# A nanobody against a Flavihumibacter cupin domain

The binder covers a patch of short strands and adjoining loops on a cupin type-2 domain-containing protein from Flavihumibacter. The patch mixes nonpolar side chains with charged ones. All structures and outcomes here are computed, with no assay behind them.

Target sequence: MLHLNDIPAKEFLPGLFGKMLHGESSTLGVWEIRKGAVIPEHSHVNEQITYITEGELQMTIGGKTTVFGPGNVQVIPPNVPHSGLALTDCRVIDSWTPVREAYR

Starting nanobody (VHH): QVQLVETGGGLVQAGGSLRLSCATSGFIDSRYYSGWYRQAPGKERELVASIYGRGKIVYADSVKGRFTISRDNAKNTISLEMNSLKPDDTAVYYCNIARLGDGLYNNWGQGTQVTVSS

This is the structural model for those sequences.
Amino acid sequence: MLHLNDIPAKEFLPGLFGKMLHGESSTLGVWEIRKGAVIPEHSHVNEQITYITEGELQMTIGGKTTVFGPGNVQVIPPNVPHSGLALTDCRVIDSWTPVREAYR
Amino acid sequence: QVQLVETGGGLVQAGGSLRLSCATSGFIDSRYYSGWYRQAPGKERELVASIYGRGKIVYADSVKGRFTISRDNAKNTISLEMNSLKPDDTAVYYCNIARLGDGLYNNWGQGTQVTVSS
């Protein structure tokens, strides 16, 4: 059993501090995102589920831009382009299936 | 991997100006997320200014109207013009180049000190 506080955070992109837990089939990521941080537009083979727990994150998913706040959840299908802009400091939980190798 | 070297830091009196430059060892273009960040003693590193794509620019609230970021793809440089400097701008300034796709690139320079005296 792991406690999240025992997992060191890494700055994967500027202002995006993440803790990653990799299983055999999936990755769970817990993000702290600083206001003004940008998640550049990208895509990947992984299905992603995004859950915003704090703050306001403007996301563009498949060309549609929406502001996600606490409690908002979204499935991002494989290979769908998406990007983000943190309008406030945010906390976000992501899952990826299969394992998100870029974050190992 | 792209190497980043910051120059242009130094000591300046409040109200003065500095121009920081970040030289990259490799090719950069509009696909890279680029920026300047700063860290004062005892504080977290914070965004100063960033540029992405064809000129999507973000500034920290504390520097808007005083600082200007620019990118010169032909010279592989990212610059920060800093005007009307305040003692609160004192920090180590870091250049960053990042790109996200199926993979991840996130590279930081070693930093350059900016000290603004009152």

Residues are numbered sequentially along each chain, not by an antibody scheme. At the start, the binder's CDR3 lies against target Phe12, Leu13, Pro14, His42, Arg100 and Tyr103, while CDR1 and CDR2 meet target Pro40. The framework touches target Pro14 and forms salt bridges with target Glu11, Arg34 and Lys35. Each mutant is made from, and compared with, the best design so far, called the current lead.

## S34V

Introduced into this binder, S34V is a predicted improvement for binding. Neither serine nor valine at this CDR1 position keeps in contact with the target, though binder Asn106 gains a contact with target Leu13. Valine favors strand conformations and may steady the nanobody itself. This mutant becomes the current lead.

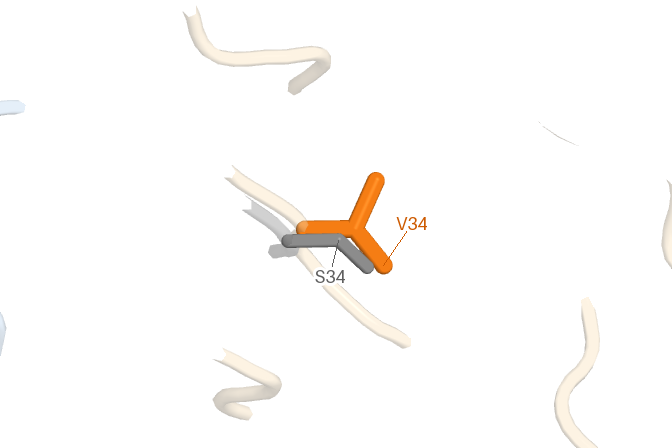
S34V, with no target residue near enough to draw; close-ups show the old side chain in gray, the new one in orange and target residues in blue. Here and below, any dashes link polar atoms that lie close in one sampled model; the text counts only contacts that most of the models share.

## Y33F, N96S and L104F

For the Y33F, N96S and L104F variant, the predicted binding affinity declines sharply. In the lead, binder Tyr33 rests on target Val38 and Pro40, binder Asn96 on target Pro14, and binder Leu104 on target Phe12, Leu13 and Tyr103. The mutant cannot be placed reliably on the target. With three contact residues changed together, no one swap can be blamed.

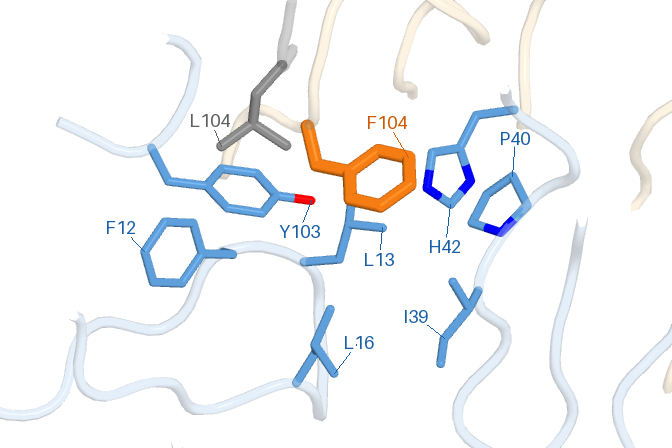
L104F with target Phe12, Leu13, Tyr103 and their neighbors.

## D102Y

In terms of predicted binding, D102Y is a large step backward from the current lead. Binder Asp102, in CDR3, makes a backbone hydrogen bond to target Arg100, and with tyrosine the binding geometry becomes uncertain. A backbone bond could in principle survive a swap, so aspartate's charge or its effect on loop shape may matter.

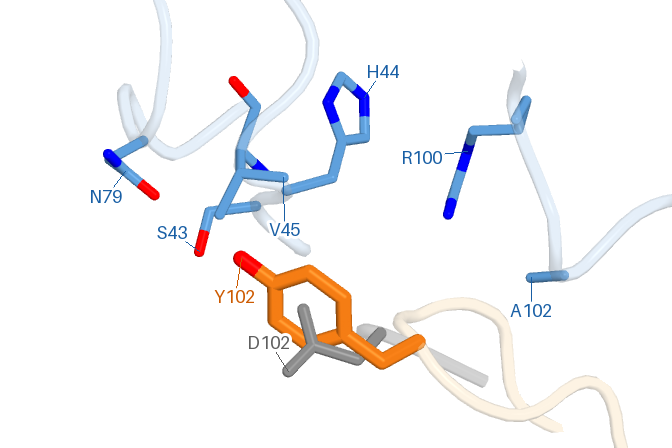
D102Y near target His44, Val45 and Arg100.

## L100Y, G101F and Y105N

Introduced together, L100Y, G101F and Y105N are a major predicted setback for binding. In the lead's CDR3, Leu100 nestles among target Leu13, Pro40, His42 and Tyr103, Gly101 hydrogen-bonds through its backbone to target Arg100, and Tyr105 grazes target Leu13. No dependable complex emerges for the mutant. Two new rings may crowd the loop, but the swaps are not tested separately.

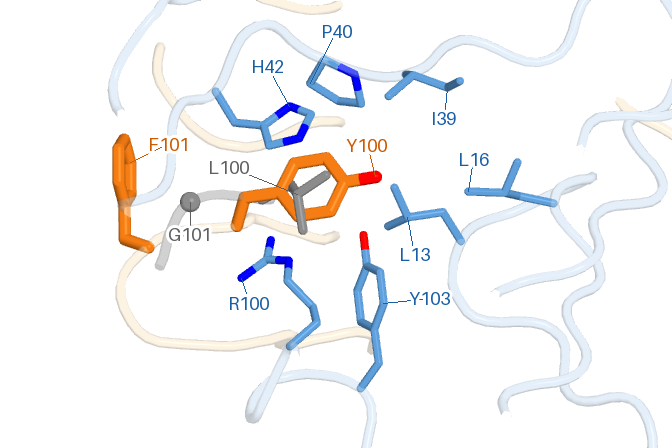
L100Y and G101F with target Leu13, Pro40, His42 and Arg100.

## D102T

For the D102T variant, the computed binding affinity falls steeply. The binder again has no well-defined position, so the backbone bond to target Arg100 cannot be followed. Threonine is close to aspartate in size, which makes bulk alone a poor explanation for both results here. Something particular to aspartate, perhaps its carboxylate, seems to be needed.

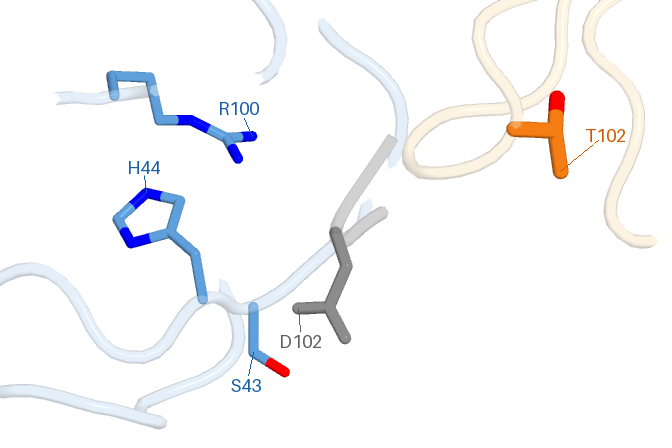
D102T laid onto the earlier design's pose, near target Ser43, His44 and Arg100.

## G103D

In terms of predicted binding, G103D is an improvement over the current lead. Both residues at this CDR3 position only brush target Ala102, and the contacts change elsewhere. Binder Tyr33 reaches target Glu41, while binder Tyr52 gains a backbone-to-backbone hydrogen bond with that glutamate and a contact with target Ser83. The framework loses its salt bridges to target Glu11 and Lys35 and its contact with target Gly36. Replacing a flexible glycine may alter how the binder sits. The swap is carried forward alongside S34V.

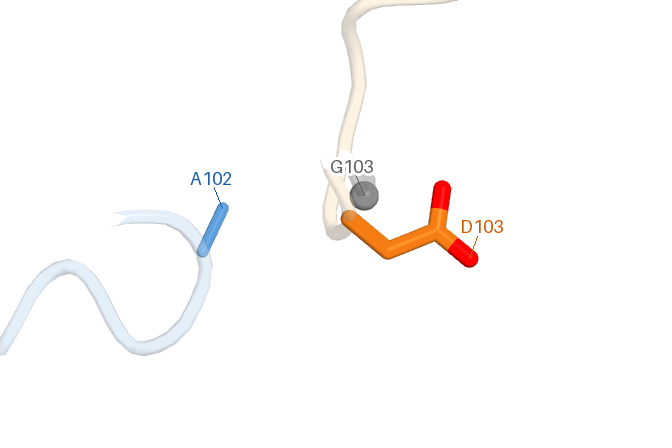
G103D beside target Ala102.

## S50D

Introduced into this binder, S50D is a predicted setback for binding. Serine and aspartate at this CDR2 position each make only glancing contact with target Val38. A charge beside a nonpolar side chain may pay for shedding water without finding a partner.

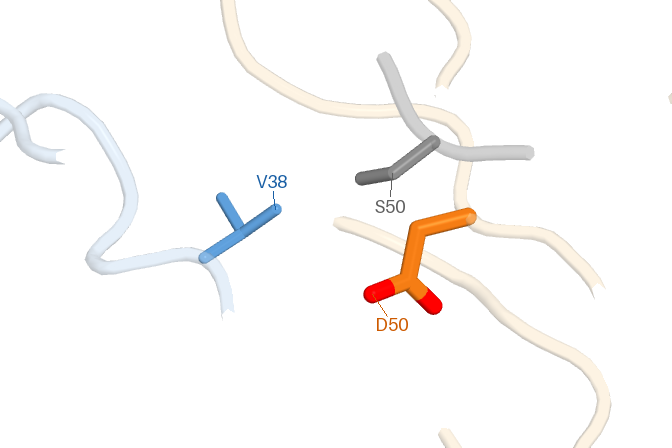
S50D beside target Val38.

## V34T, K56T and D103G

For the V34T, K56T and D103G variant, the predicted binding affinity holds steady. Binder Lys56, in CDR2, hydrogen-bonds to target Thr60 and Thr65, whereas its replacement has no lasting contact, and nor do binder Thr34 or Gly103. The binder settles differently: its Tyr33 leaves target Glu41 for Pro14 and Val38, and its Tyr52 gives up the Glu41 backbone bond and the Ser83 contact. Gains and losses may cancel, and the lead is unchanged.

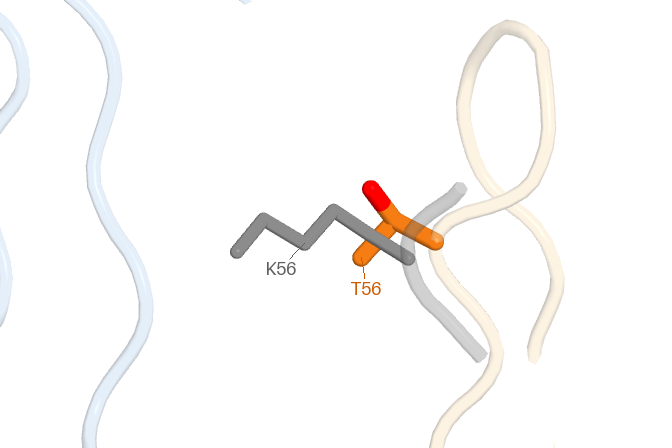
K56T, with the old binder laid onto the new pose and no target residue near enough to draw.

## L104V

In terms of predicted binding, L104V is a long step backward from the current lead. Binder Leu104 sits against target Phe12, Leu13 and Tyr103, and with valine no trustworthy arrangement is found. Valine is also nonpolar but one carbon smaller, so it may not reach far enough into this cluster.

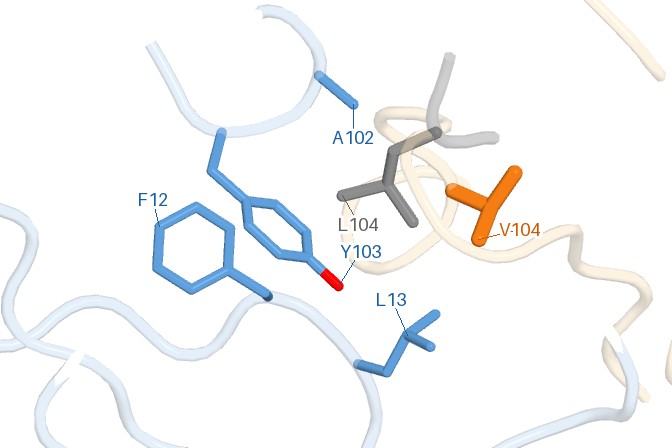
L104V laid onto the earlier design's pose, with target Phe12, Leu13, Ala102 and Tyr103.

## Y52R, G101K and D103N

Introduced together, Y52R, G101K and D103N are a severe predicted setback for binding. In the lead, binder Tyr52 touches target Val38 and Ser83 and bonds to the Glu41 backbone, binder Gly101 bonds to target Arg100, and binder Asp103 skims target Ala102. The mutant's placement is unresolved. A lysine near target Arg100 could be repelled, but the lost aromatic ring or acid could matter as much.

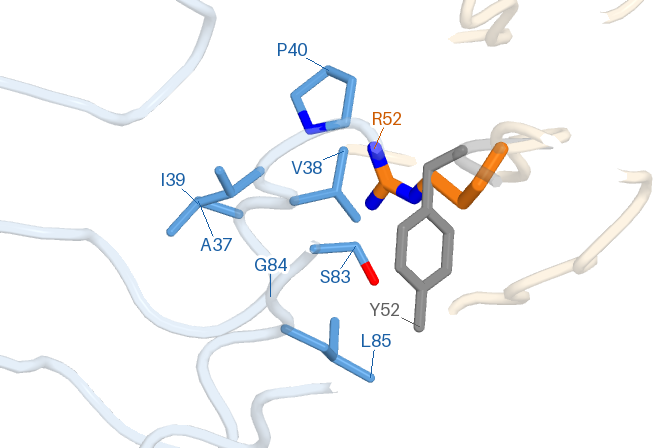
Y52R laid onto the earlier design's pose, with target Val38, Pro40 and Ser83.

## G101A, D102Y and L104I

For the G101A, D102Y and L104I variant, the modelled binding affinity drops sharply. Binder Ala101 loses glycine's bond to target Arg100. Binder Asp102, which in this lead touches target His44 and hydrogen-bonds to the Val45 backbone, gives way to a tyrosine with no stable contact. The binder moves and loses contacts with target Glu41 and Ser83, although its Ile104 keeps leucine's partners. D102Y is damaging alone, making it the likeliest cause.

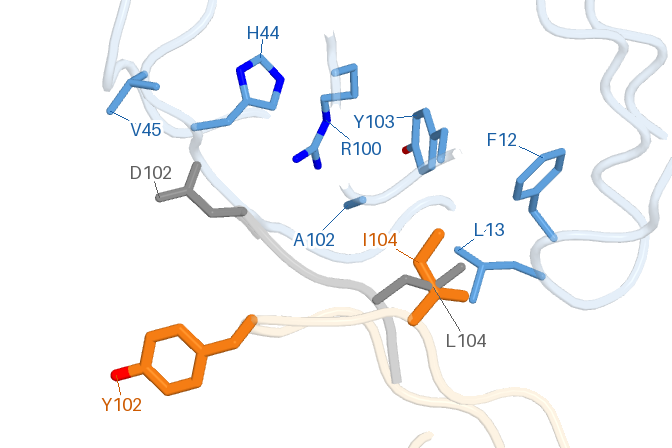
L104I and D102Y with target Phe12, Leu13, His44, Val45 and Tyr103.

## S50D, D103E and L104K

In terms of predicted binding, the combination of S50D, D103E and L104K falls far behind the current lead. The mutant has no reliable docked position. Binder Ser50 and Asp103 only graze the target, but L104K puts a charge where leucine meets target Phe12, Leu13 and Tyr103. That mismatch plausibly adds to the cost already seen for S50D.

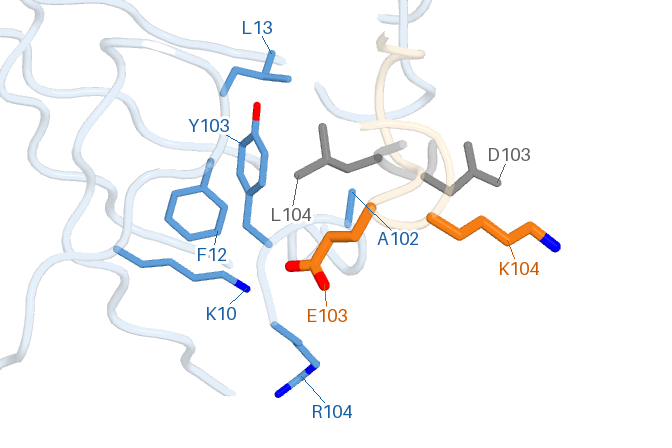
L104K and D103E laid onto the earlier design's pose, near target Phe12, Leu13, Ala102 and Tyr103.

## G101D

Introduced into this binder, G101D is a neutral change for predicted binding. The aspartate keeps the backbone bond to target Arg100, touches target His42 and hydrogen-bonds to the target's Ser43 backbone. Binder Leu100 also gains a backbone bond to target Arg100, but binder Asp102 loses its bond to target Val45. Glycine is thus not essential here, yet the added contacts bring no net gain, and the swap is not kept.

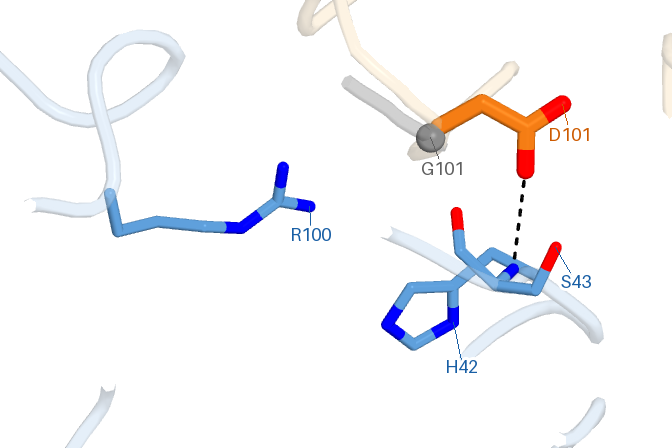
G101D with target His42, Ser43 and Arg100.

## Y33L, K56T and D103G

For the Y33L, K56T and D103G variant, the predicted binding affinity improves greatly. Binder Tyr33 touches target Pro40 and hydrogen-bonds to target Glu41, whereas leucine leans on target Val38. Binder Thr56 and Gly103 make no persistent contact. The framework regains its salt bridge from Arg45 to target Glu11 and its contact from Leu47 to target Gly36. Binder Tyr52 trades target Ser83 for Pro40, and both it and binder Arg54 lose bonds from their backbones to target Glu41.

The earlier, neutral mutant with K56T and D103G points toward Leu33 as the difference, though it also carried V34T. This mutant becomes the current lead, retaining Val34.

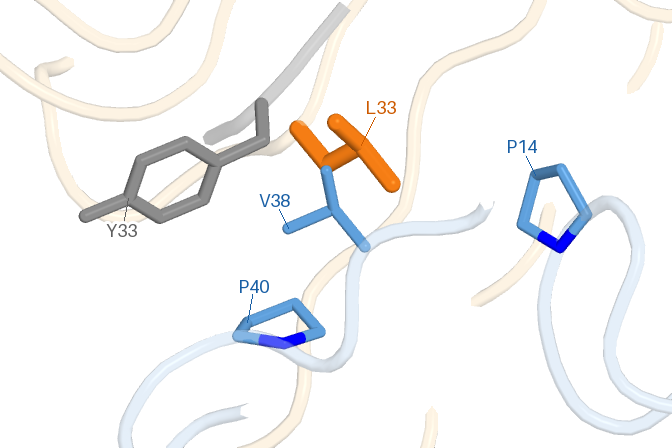
Y33L with target Pro14, Val38 and Pro40, the old binder laid onto the new pose.

## Y52I, L100W and Y105L

In terms of predicted binding, the set of Y52I, L100W and Y105L is a large step backward from the current lead. Binder Trp100 reaches more of the target than leucine does, adding Phe12, Leu16, Ile39, Tyr103 and a hydrogen bond to His42. However, binder Ile52 keeps only target Val38, losing Pro40 and the hydrogen bond to the Glu41 backbone. Binder Leu105, like tyrosine, stays peripheral. Contacts with target Gly36 disappear, as does that between binder Leu104 and target Leu13. A bigger footprint at one position does not ensure a better fit overall.

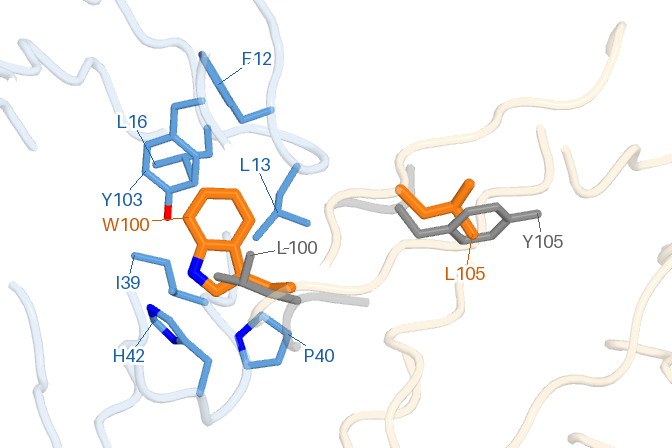
L100W and Y105L with target Phe12, Leu13, Pro40, His42 and Tyr103.

## L33T

Introduced into this binder, L33T is a large predicted setback for binding. Leucine lies firmly against target Val38, while threonine only skims Val38 and Pro40. Binder Tyr52 loses target Pro40 and its bond to the Glu41 backbone, and binder Val58 loses target Gly36. A regained backbone bond from binder Gly101 to target Arg100 does not compensate. Threonine is probably too short and polar for this spot.

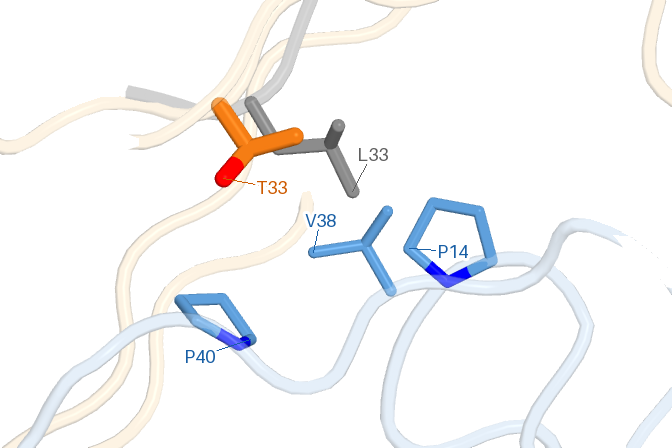
L33T with target Pro14, Val38 and Pro40.

## L104I

For the L104I variant, the predicted binding affinity is about unchanged. Isoleucine keeps target Phe12 and exchanges Leu13 for Tyr103, while binder Asn106 loses a hydrogen bond to the target's Glu11 backbone. Given the result with valine in an earlier lead, nonpolar volume seems to matter more than branching. The lead keeps leucine.

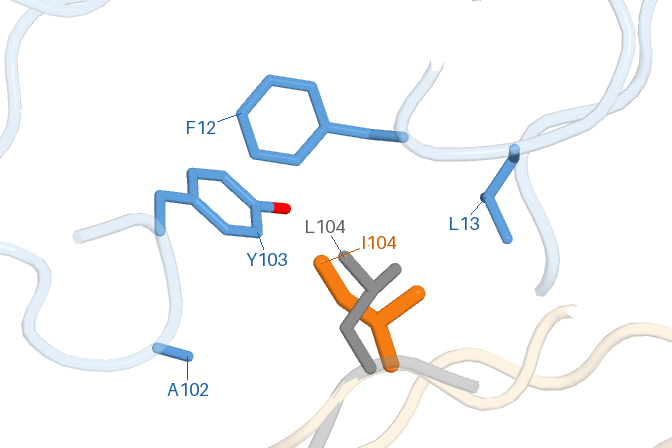
L104I with target Phe12, Leu13, Ala102 and Tyr103.

## L33Y

In terms of predicted binding, L33Y is a step backward from the current lead. The restored tyrosine touches target Pro14, Val38 and Pro40 and hydrogen-bonds to the Val38 backbone, while leucine touches only Val38. The contacts do not explain the loss, but this single reversal shows that Leu33 contributes to the lead's advantage.

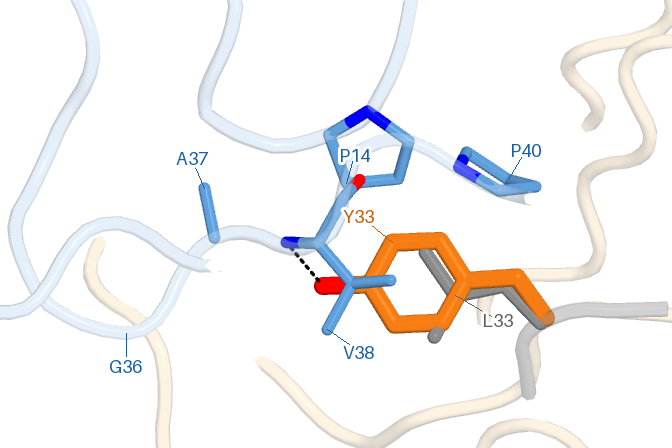
L33Y with target Pro14, Val38, Pro40 and their neighbors.

## The resulting design

The best design overall carries Y33L, S34V and K56T, with binder position 103 back at glycine. It is predicted to bind far better than the starting nanobody, and its interface is modelled with confidence.

Final sequence: QVQLVETGGGLVQAGGSLRLSCATSGFIDSRYLVGWYRQAPGKERELVASIYGRGTIVYADSVKGRFTISRDNAKNTISLEMNSLKPDDTAVYYCNIARLGDGLYNNWGQGTQVTVSS

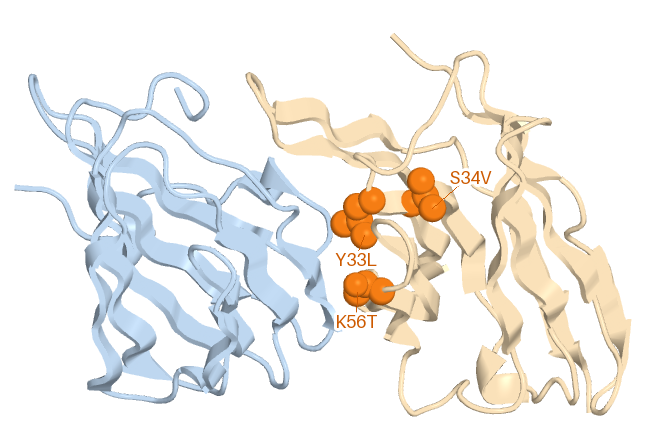
The whole final complex, with the target in pale blue, the binder in pale orange and side chains that differ from the start as orange spheres.

## What this target wants from a binder

The predictions favor medium-sized nonpolar side chains at two binder positions. At 33, against target Val38, leucine beats tyrosine and, by a wide margin, threonine. At 104, against target Phe12, leucine or isoleucine serves, while valine does not. They also favor aspartate at binder 102 over tyrosine or threonine, and valine over serine at binder 34, away from the interface.

Binder Tyr52 covers target Val38 and Pro40, and binder Leu100 meets target Leu13, Pro40 and His42. Both are worth keeping, though they are replaced only in combinations. The rest of the final interface is largely untested: binder Tyr37, Asn96, Ala98 and Trp108 surround target Pro14, binder Asn106 bonds to the backbone of target Glu11 and Phe12, and binder Glu44, Arg45 and Asp61 pair with target Arg34, Glu11 and Lys35, respectively.

The predictions argue against an aspartate at binder 50 beside target Val38 and, less directly, against a charge at binder 104 or several CDR3 swaps at once. They also give no reason to choose a side chain simply because it makes more contacts.